Substitutions in a minibinder against biphenyl 2,3-dioxygenase

The target is bacterial biphenyl 2,3-dioxygenase, possibly a single domain of it.

Target sequence: MSEFIKVATLDEIPLNARKLIEVEGFEIALFNLDGEIYAIENICTHDGGPLGEGTIVNGHEVECPRHGARFDIRTGAALCLPAFEPTNSYAVRVEGQDVLMESPV

Starting binder sequence: SEREYKRERMKDTEKRIIELIEEGASKEELRDPIKEYFRLHKILPTYEEYRRIRKIIKEYFKEQREKRRREGGGSKGKKKKKKNQ

Structure prediction before any mutation:
């Protein structure tokens, strides 16, 4: 079984908001997209930029603030140049008010 | 310069992470060095160095989980000794 770690409470991530967190040393961006919580690593695979600080576009994509590579928040997939590779994404479960995330290690 | 200083600190932190891995460090022992590397890495515009270190860390913890499974069921010895209390 994958290890899940409590990383936040639901009220810390309001609808259509994000929260940057640290989990076991790694920076993770948590996104609340219409009531569903997603987790991706705060790293653009083009140049290492702070992906999680980007603009949410088209409801489920985040645009890296450096060179505009877009990623699917739900999967980490790179959606346009200059990024080619997905960023890491992690499974999330909500239990009551607790947001649990798959350990990044 | 400030950029040179930050690169040196990032290289030092990378070296520290690798040394800790060679010593068989736990998640707790690696947490702060990893956090510092991420903080420094975001300032520098490169993904390749991050990708390499991230892969090393991921493979290390995969190996540690596999060793734990083997030690629970097998006669194989550890390759490195753990620090004892």
């Amino acid at each position: 079984m994958s290890e899940f770690i409590k990383v936040a409470t639901l009220d810390e991530i309001p609808l259509n908001a994000r929260k940057l967190i640290e989990v076991e040393g790694f920076e993770i961006a948590l996104f609340n997209l219409d009531g569903e919580i997603y987790a991706i690593e705060n790293i653009c695979t083009h140049d290492g930029g702070p992906l999680g600080e980007g603009t949410i576009v088209n409801g489920h994509e985040v645009e890296c603030p450096r060179h505009g590579a877009r990623f699917d928040i739900r999967t980490g997939a790179a959606l346009c140049l200059p990024a080619f590779e997905p960023t890491n994404s992690y499974a999330v479960r909500v239990e009551g008010q607790d947001v649990l995330m798959e350990s990044p290690v | 310069s400030e950029r040179e200083y930050k690169r040196e600190r990032m290289k030092d932190t990378e070296k520290r992470i690798i040394e800790l891995i060679e010593e068989g460090a736990s998640k707790e022992e690696l947490r702060d060095p990893i956090k510092e590397y991420f903080r420094l890495h975001k300032i520098l515009p490169t993904y390749e160095e991050y990708r390499r270190i991230r892969k090393i860390i991921k493979e290390y913890f995969k190996e540690q989980r596999e060793k734990r499974r083997r030690e629970g069921g097998g006669s194989k010895g550890k390759k490195k000794k753990k620090k004892n209390q």

All structures and binding changes here are computational predictions, not measurements.

1. Is the K42T/R51Q/I57A variant a poorer binder than the reference, the best design so far and initially the starting binder? Result: Yes, it is predicted to be far poorer. In the reference, binder K42 in helix 2 forms a salt bridge with target E27. In helix 3, R51 pairs with target E85 and I57 rests on target F26. The variant has no reliable placement, plausibly because it sheds both positive charge and hydrophobic bulk.

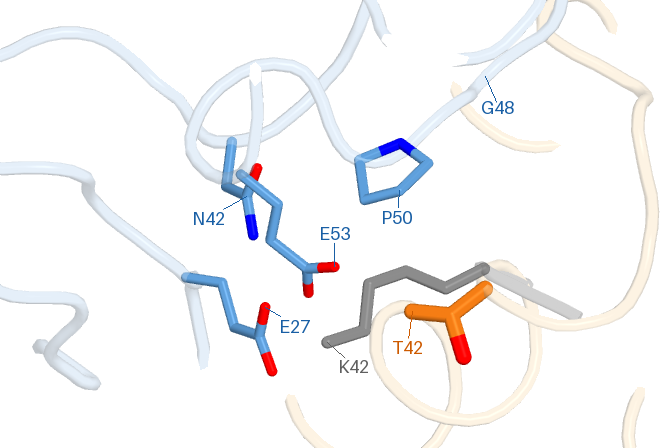
K42T near target E27, N42 and G48, with the variant overlaid on the earlier pose; the old side chain is gray, the new one orange and target residues blue. Throughout, dashed lines are the polar contacts of just the one model drawn; a bond that most other predictions lack is treated as absent in the text.

2. If the binder carried Y47N and I57P, would binding get stronger? Result: No, it is predicted to weaken. Binder Y47, early in helix 3, lies against target I43, T45 and D47. Asparagine offers less surface, and proline may distort the helix where it meets target F26. The model cannot place this variant with confidence, so both explanations are tentative.

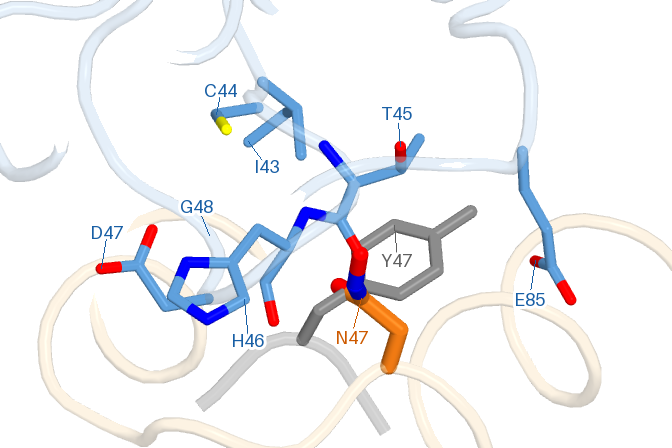
Y47N near target I43, T45 and D47.

3. True or false: compared with the reference, L44R changes binding very little. Result: True, as modelled. Binder L44, at the end of helix 2, only grazes target D47 and R66. Arginine puts a positive charge near the similarly charged R66, with no evident benefit. The starting binder remains the reference.

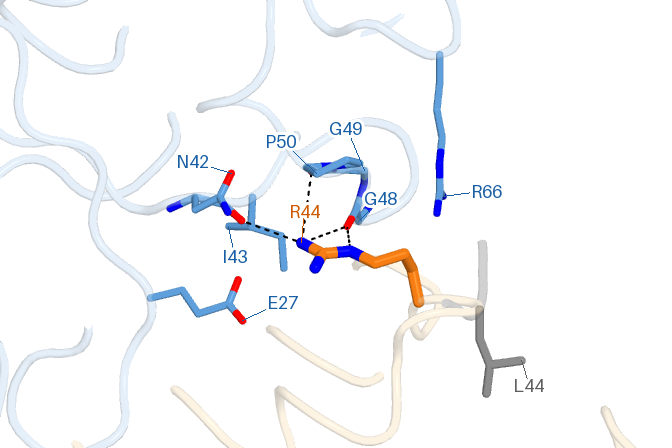
L44R near target G48, P50 and R66.

4. Is the Y47A/R65V variant a poorer binder than the reference? Result: Yes, it is predicted to be poorer. Binder A47 touches target T45 and H46 but loses the tyrosine's contacts with I43 and D47. In helix 3, valine cannot reproduce binder R65's hydrogen bond to the target V105 backbone. New packing by binder F38 and R51 apparently does not compensate.

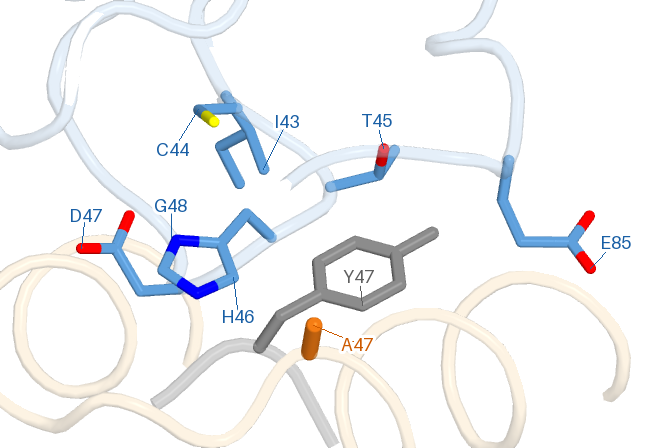
Y47A near target I43, T45, H46 and D47.

5. Would F38V together with K42R strengthen binding? Result: Yes, the predicted gain is large. Binder R42 keeps lysine's salt bridge to target E27 and backbone hydrogen bond with R66. It adds hydrogen bonds to the target backbone at N42, G48 and G49, and packs against P50. In helix 2, the smaller V38 still touches target E27 but leaves F26, which binder Y50 now contacts. Arginine's branched tip, rich in hydrogen-bond donors, probably suits this loop, though neither substitution is tested alone. This variant becomes the reference.

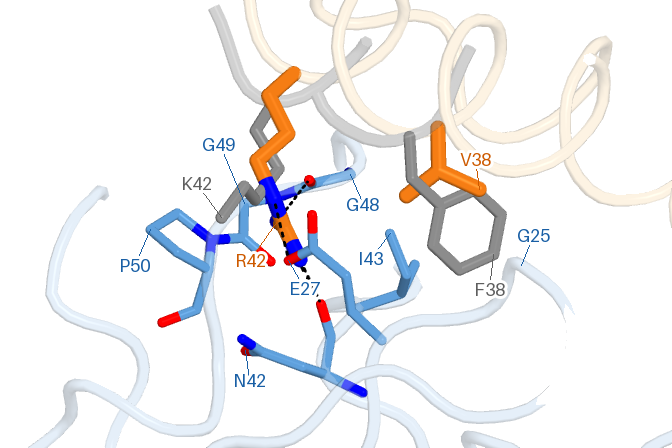
K42R and F38V near target E27, N42, G48, G49 and P50.

6. True or false: R65E changes binding very little. Result: False; predicted binding deteriorates. Binder R65 hydrogen-bonds to the backbone at both ends of the target chain, M1 and V105, whereas glutamate holds no lasting contact. It cannot donate such bonds, and the target's terminal carboxylate may repel it.

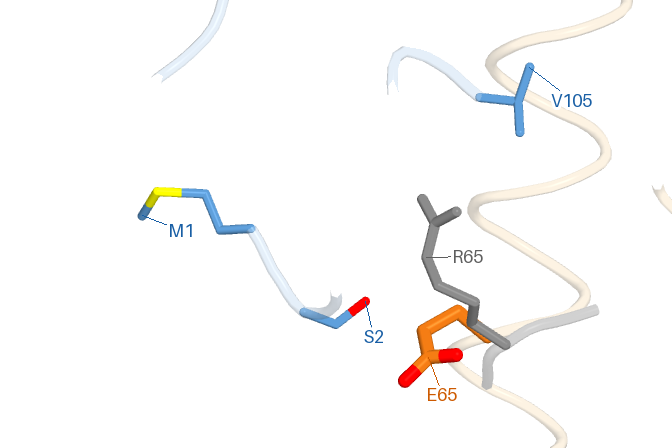
R65E near target M1, S2 and V105.

7. Is the R42Q/Y47R/F61W variant a poorer binder than the reference? Result: Yes, far poorer in the model. Binder Q42 reduces the salt bridge with target E27 to a hydrogen bond and loses G48, G49 and P50. Binder R47 bonds to the target T45 backbone but gives up I43 and D47. In helix 3, W61 covers target V105 as phenylalanine does. The changes at 42 and 47 are the likelier causes.

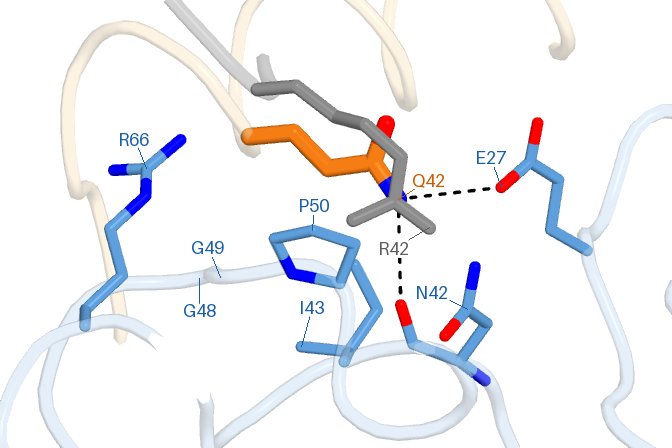
R42Q near target E27, N42, G48, G49 and P50.

8. If the binder carried T13V, would binding get stronger? Result: Yes, it is predicted to strengthen. Neither threonine nor valine at this helix 1 position makes steady contact with the target, so the contacts do not explain the gain. T13V joins the reference.

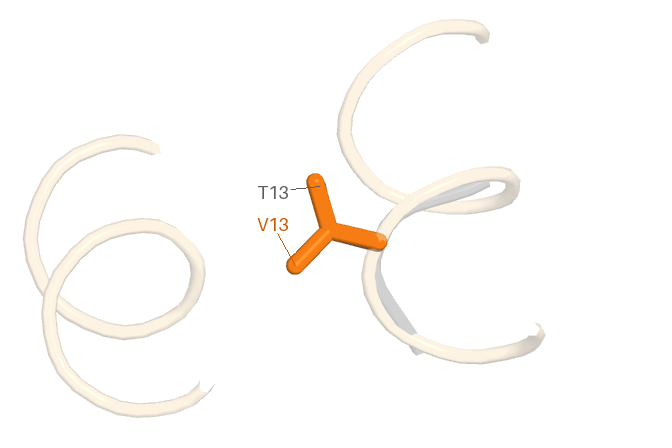
T13V, with no target residue close enough to draw.

9. True or false: R42K, T46E and R65Q together change binding very little. Result: False; computed binding falls sharply. Binder K42 keeps the salt bridge to target E27 but loses the backbone hydrogen bonds, suggesting that charge alone is not enough. In the binder's loop, T46 skims target D47 and G48, while E46 makes no steady contact. Binder Q65 also loses hold of the target's termini, so the cost cannot be assigned to one substitution.

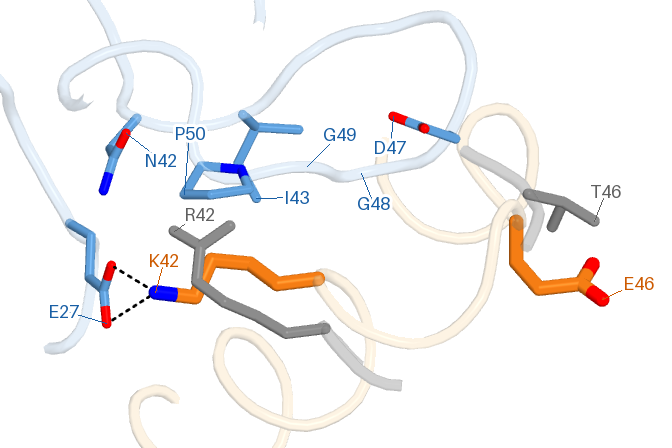
R42K and T46E near target E27, N42, D47 and G48.

10. Is the I34L/V38Y/L44I variant a poorer binder than the reference? Result: Yes, it is expected to be much poorer. In helix 2, binder L34 retains isoleucine's packing on target G25 and F26, while I44 loses only glancing contacts. Binder Y38 trades target F26 for I43 and a hydrogen bond to the N42 backbone. Its ring might crowd the neighboring R42, but the contacts do not clearly account for so large a drop.

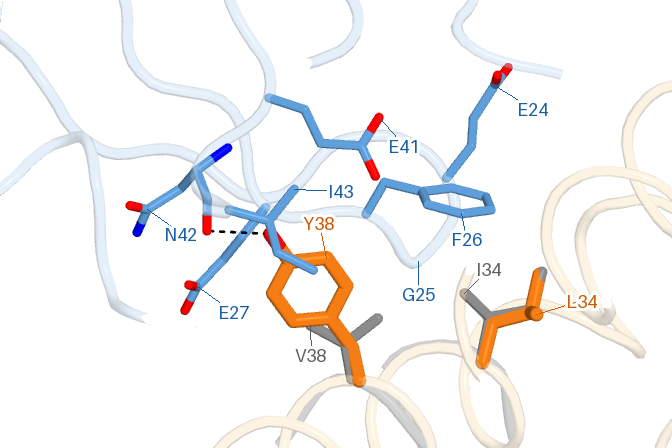
V38Y and I34L near target G25, F26, E27 and N42.

11. Would I57Q with R65K strengthen binding? Result: No, predicted binding weakens greatly. No trustworthy pose emerges. Glutamine puts a polar group where binder I57 meets the ring of target F26, and lysine keeps R65's charge but has less reach for bonding to target V105. Either could contribute.

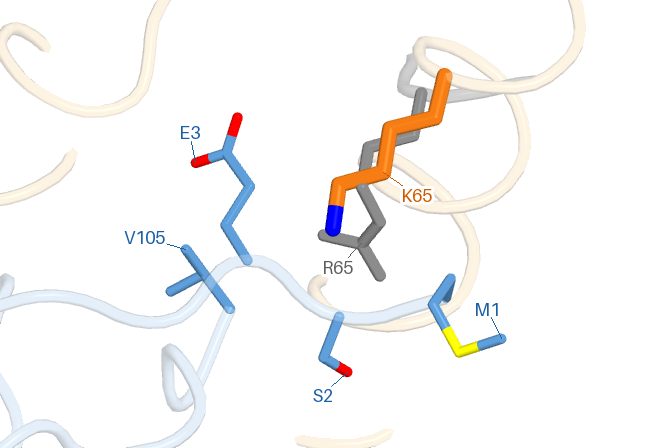
R65K near target M1, S2, E3 and V105.

12. True or false: R65D changes binding very little. Result: False; modelled binding worsens. Binder R65 lies against target M1 and S2 and bonds to the V105 backbone, while the short aspartate only brushes M1. As with glutamate, the loss suggests that this site prefers a long, positive hydrogen-bond donor.

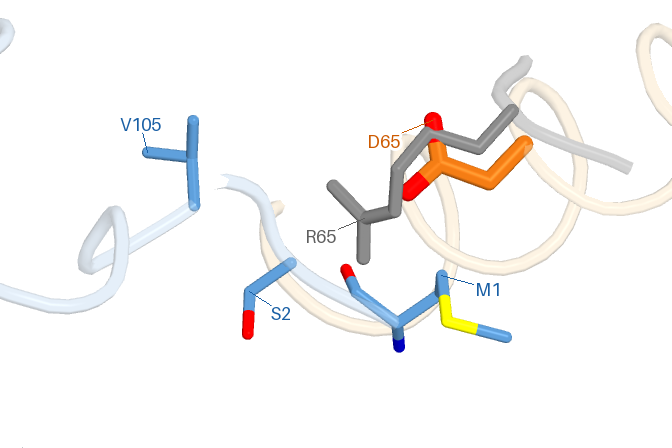
R65D near target M1, S2 and V105.

13. Is the K27Y/Y50L/R65D variant a poorer binder than the reference? Result: Yes, far poorer by prediction, and its placement is uncertain. Binder K27, in helix 2, forms salt bridges with target E3 and E24 that tyrosine cannot make. Binder Y50, in helix 3, packs on target F26 and I43 and hydrogen-bonds to E41, a bond unavailable to leucine. R65D alone costs less, so one or both of its companions probably add to the loss.

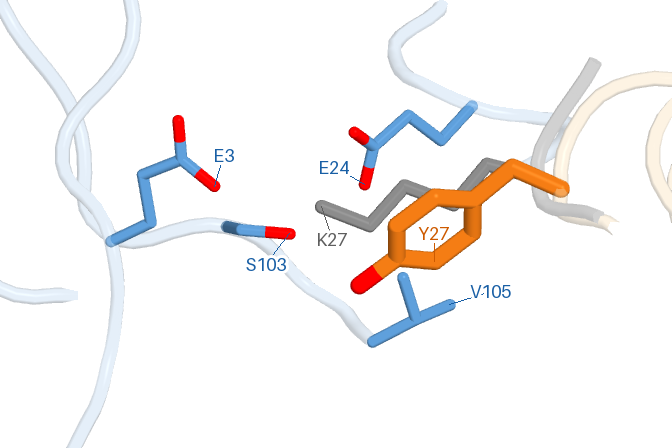
K27Y near target E3, E24 and V105.

14. If the binder carried R54Y and R65N, would binding get stronger? Result: No, it is predicted to weaken greatly. Binder R54, in helix 3, packs on target F26, forms a salt bridge with E41 and hydrogen-bonds to Y90 and the P104 backbone. Tyrosine merely rests against F26 and N88. Binder N65 keeps the bond to target V105 but leaves M1 and S2. Losing R54's polar network is the likelier main cause.

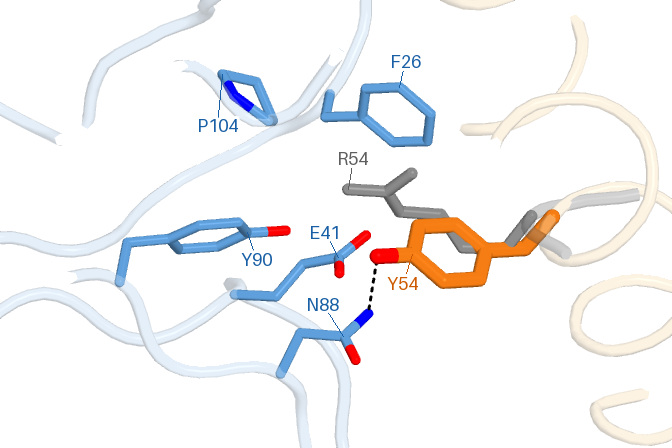
R54Y near target F26, E41, N88, Y90 and P104.

15. True or false: I34Y with T46Y changes binding very little. Result: False; predicted binding deteriorates badly. The model finds no dependable arrangement. Binder I34 sits against target G25 and F26, where tyrosine may be too bulky, and a ring at 46 could also disturb the loop beside target D47.

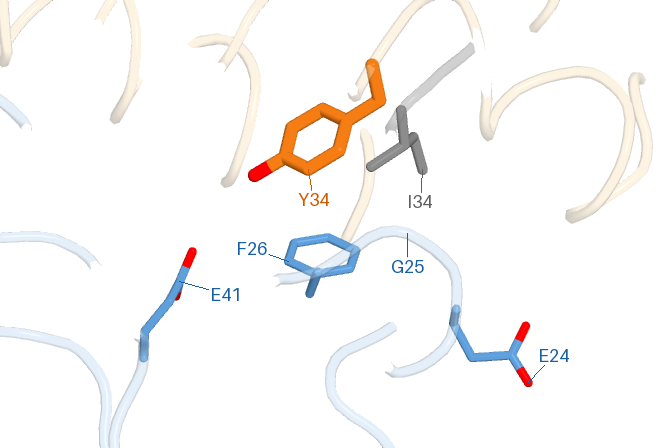
I34Y near target E24, G25 and F26.

16. Is the K6Y/H41V/P45G variant a poorer binder than the reference? Result: No, it is predicted to be better. Binder position 6, in helix 1, has no steady target contact before or after. Position 41 in helix 2 and position 45 in the loop remain in only light contact near target D47 and G48. Binder R42 even loses its bond to target G49, so the contacts leave the gain unexplained. This variant becomes the reference.

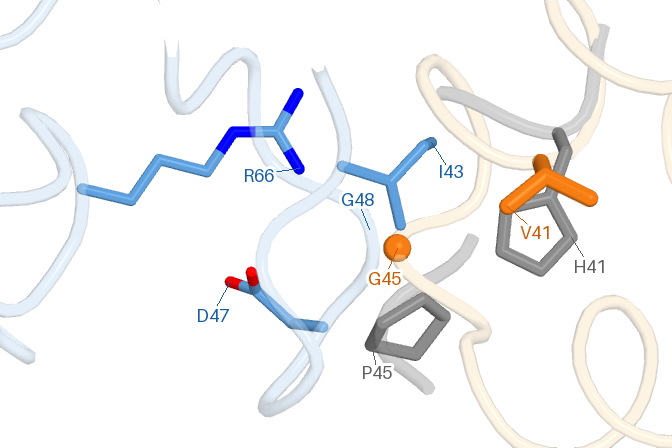
H41V and P45G near target I43, D47, G48 and R66.

The best design overall carries K6Y, T13V, F38V, H41V, K42R and P45G. It has a confidently modelled interface and is predicted to bind far better than the starting binder.

Final binder sequence: SEREYYRERMKDVEKRIIELIEEGASKEELRDPIKEYVRLVRILGTYEEYRRIRKIIKEYFKEQREKRRREGGGSKGKKKKKKNQ

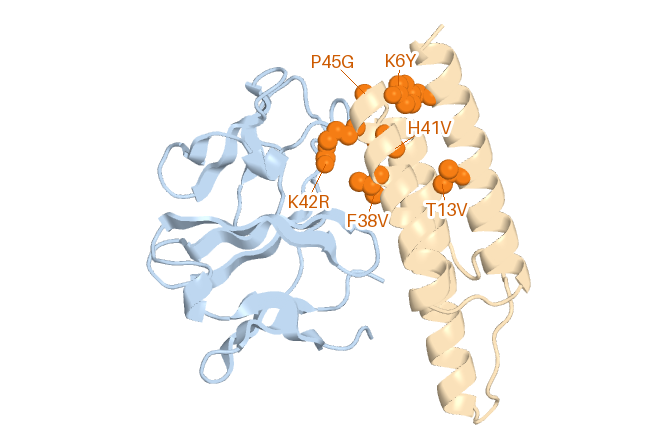
The final complex, with the target pale blue, the binder pale orange and side chains that differ from the start as orange spheres.

The predictions favor a binder that meets this acidic target with long, positive side chains. Arginine at binder position 42 pairs with target E27 and bonds to the loop backbone, R54 engages target E41, Y90 and P104, and R65 reaches the target's termini. Binder K27, R31 and R51 pair with further target glutamates.

They also favor hydrophobic cover of target F26 by binder I34, Y50 and I57, of target I43 by Y47 and Y50, and of target V105 by F61, with a small valine at 38 alongside R42. They most directly disfavor acidic residues at 65. With less certainty, since these substitutions come in groups, they disfavor replacing R42 or R54, removing the tyrosine at 47, tyrosine at 34 or 38, and small, polar or helix-breaking residues at 57.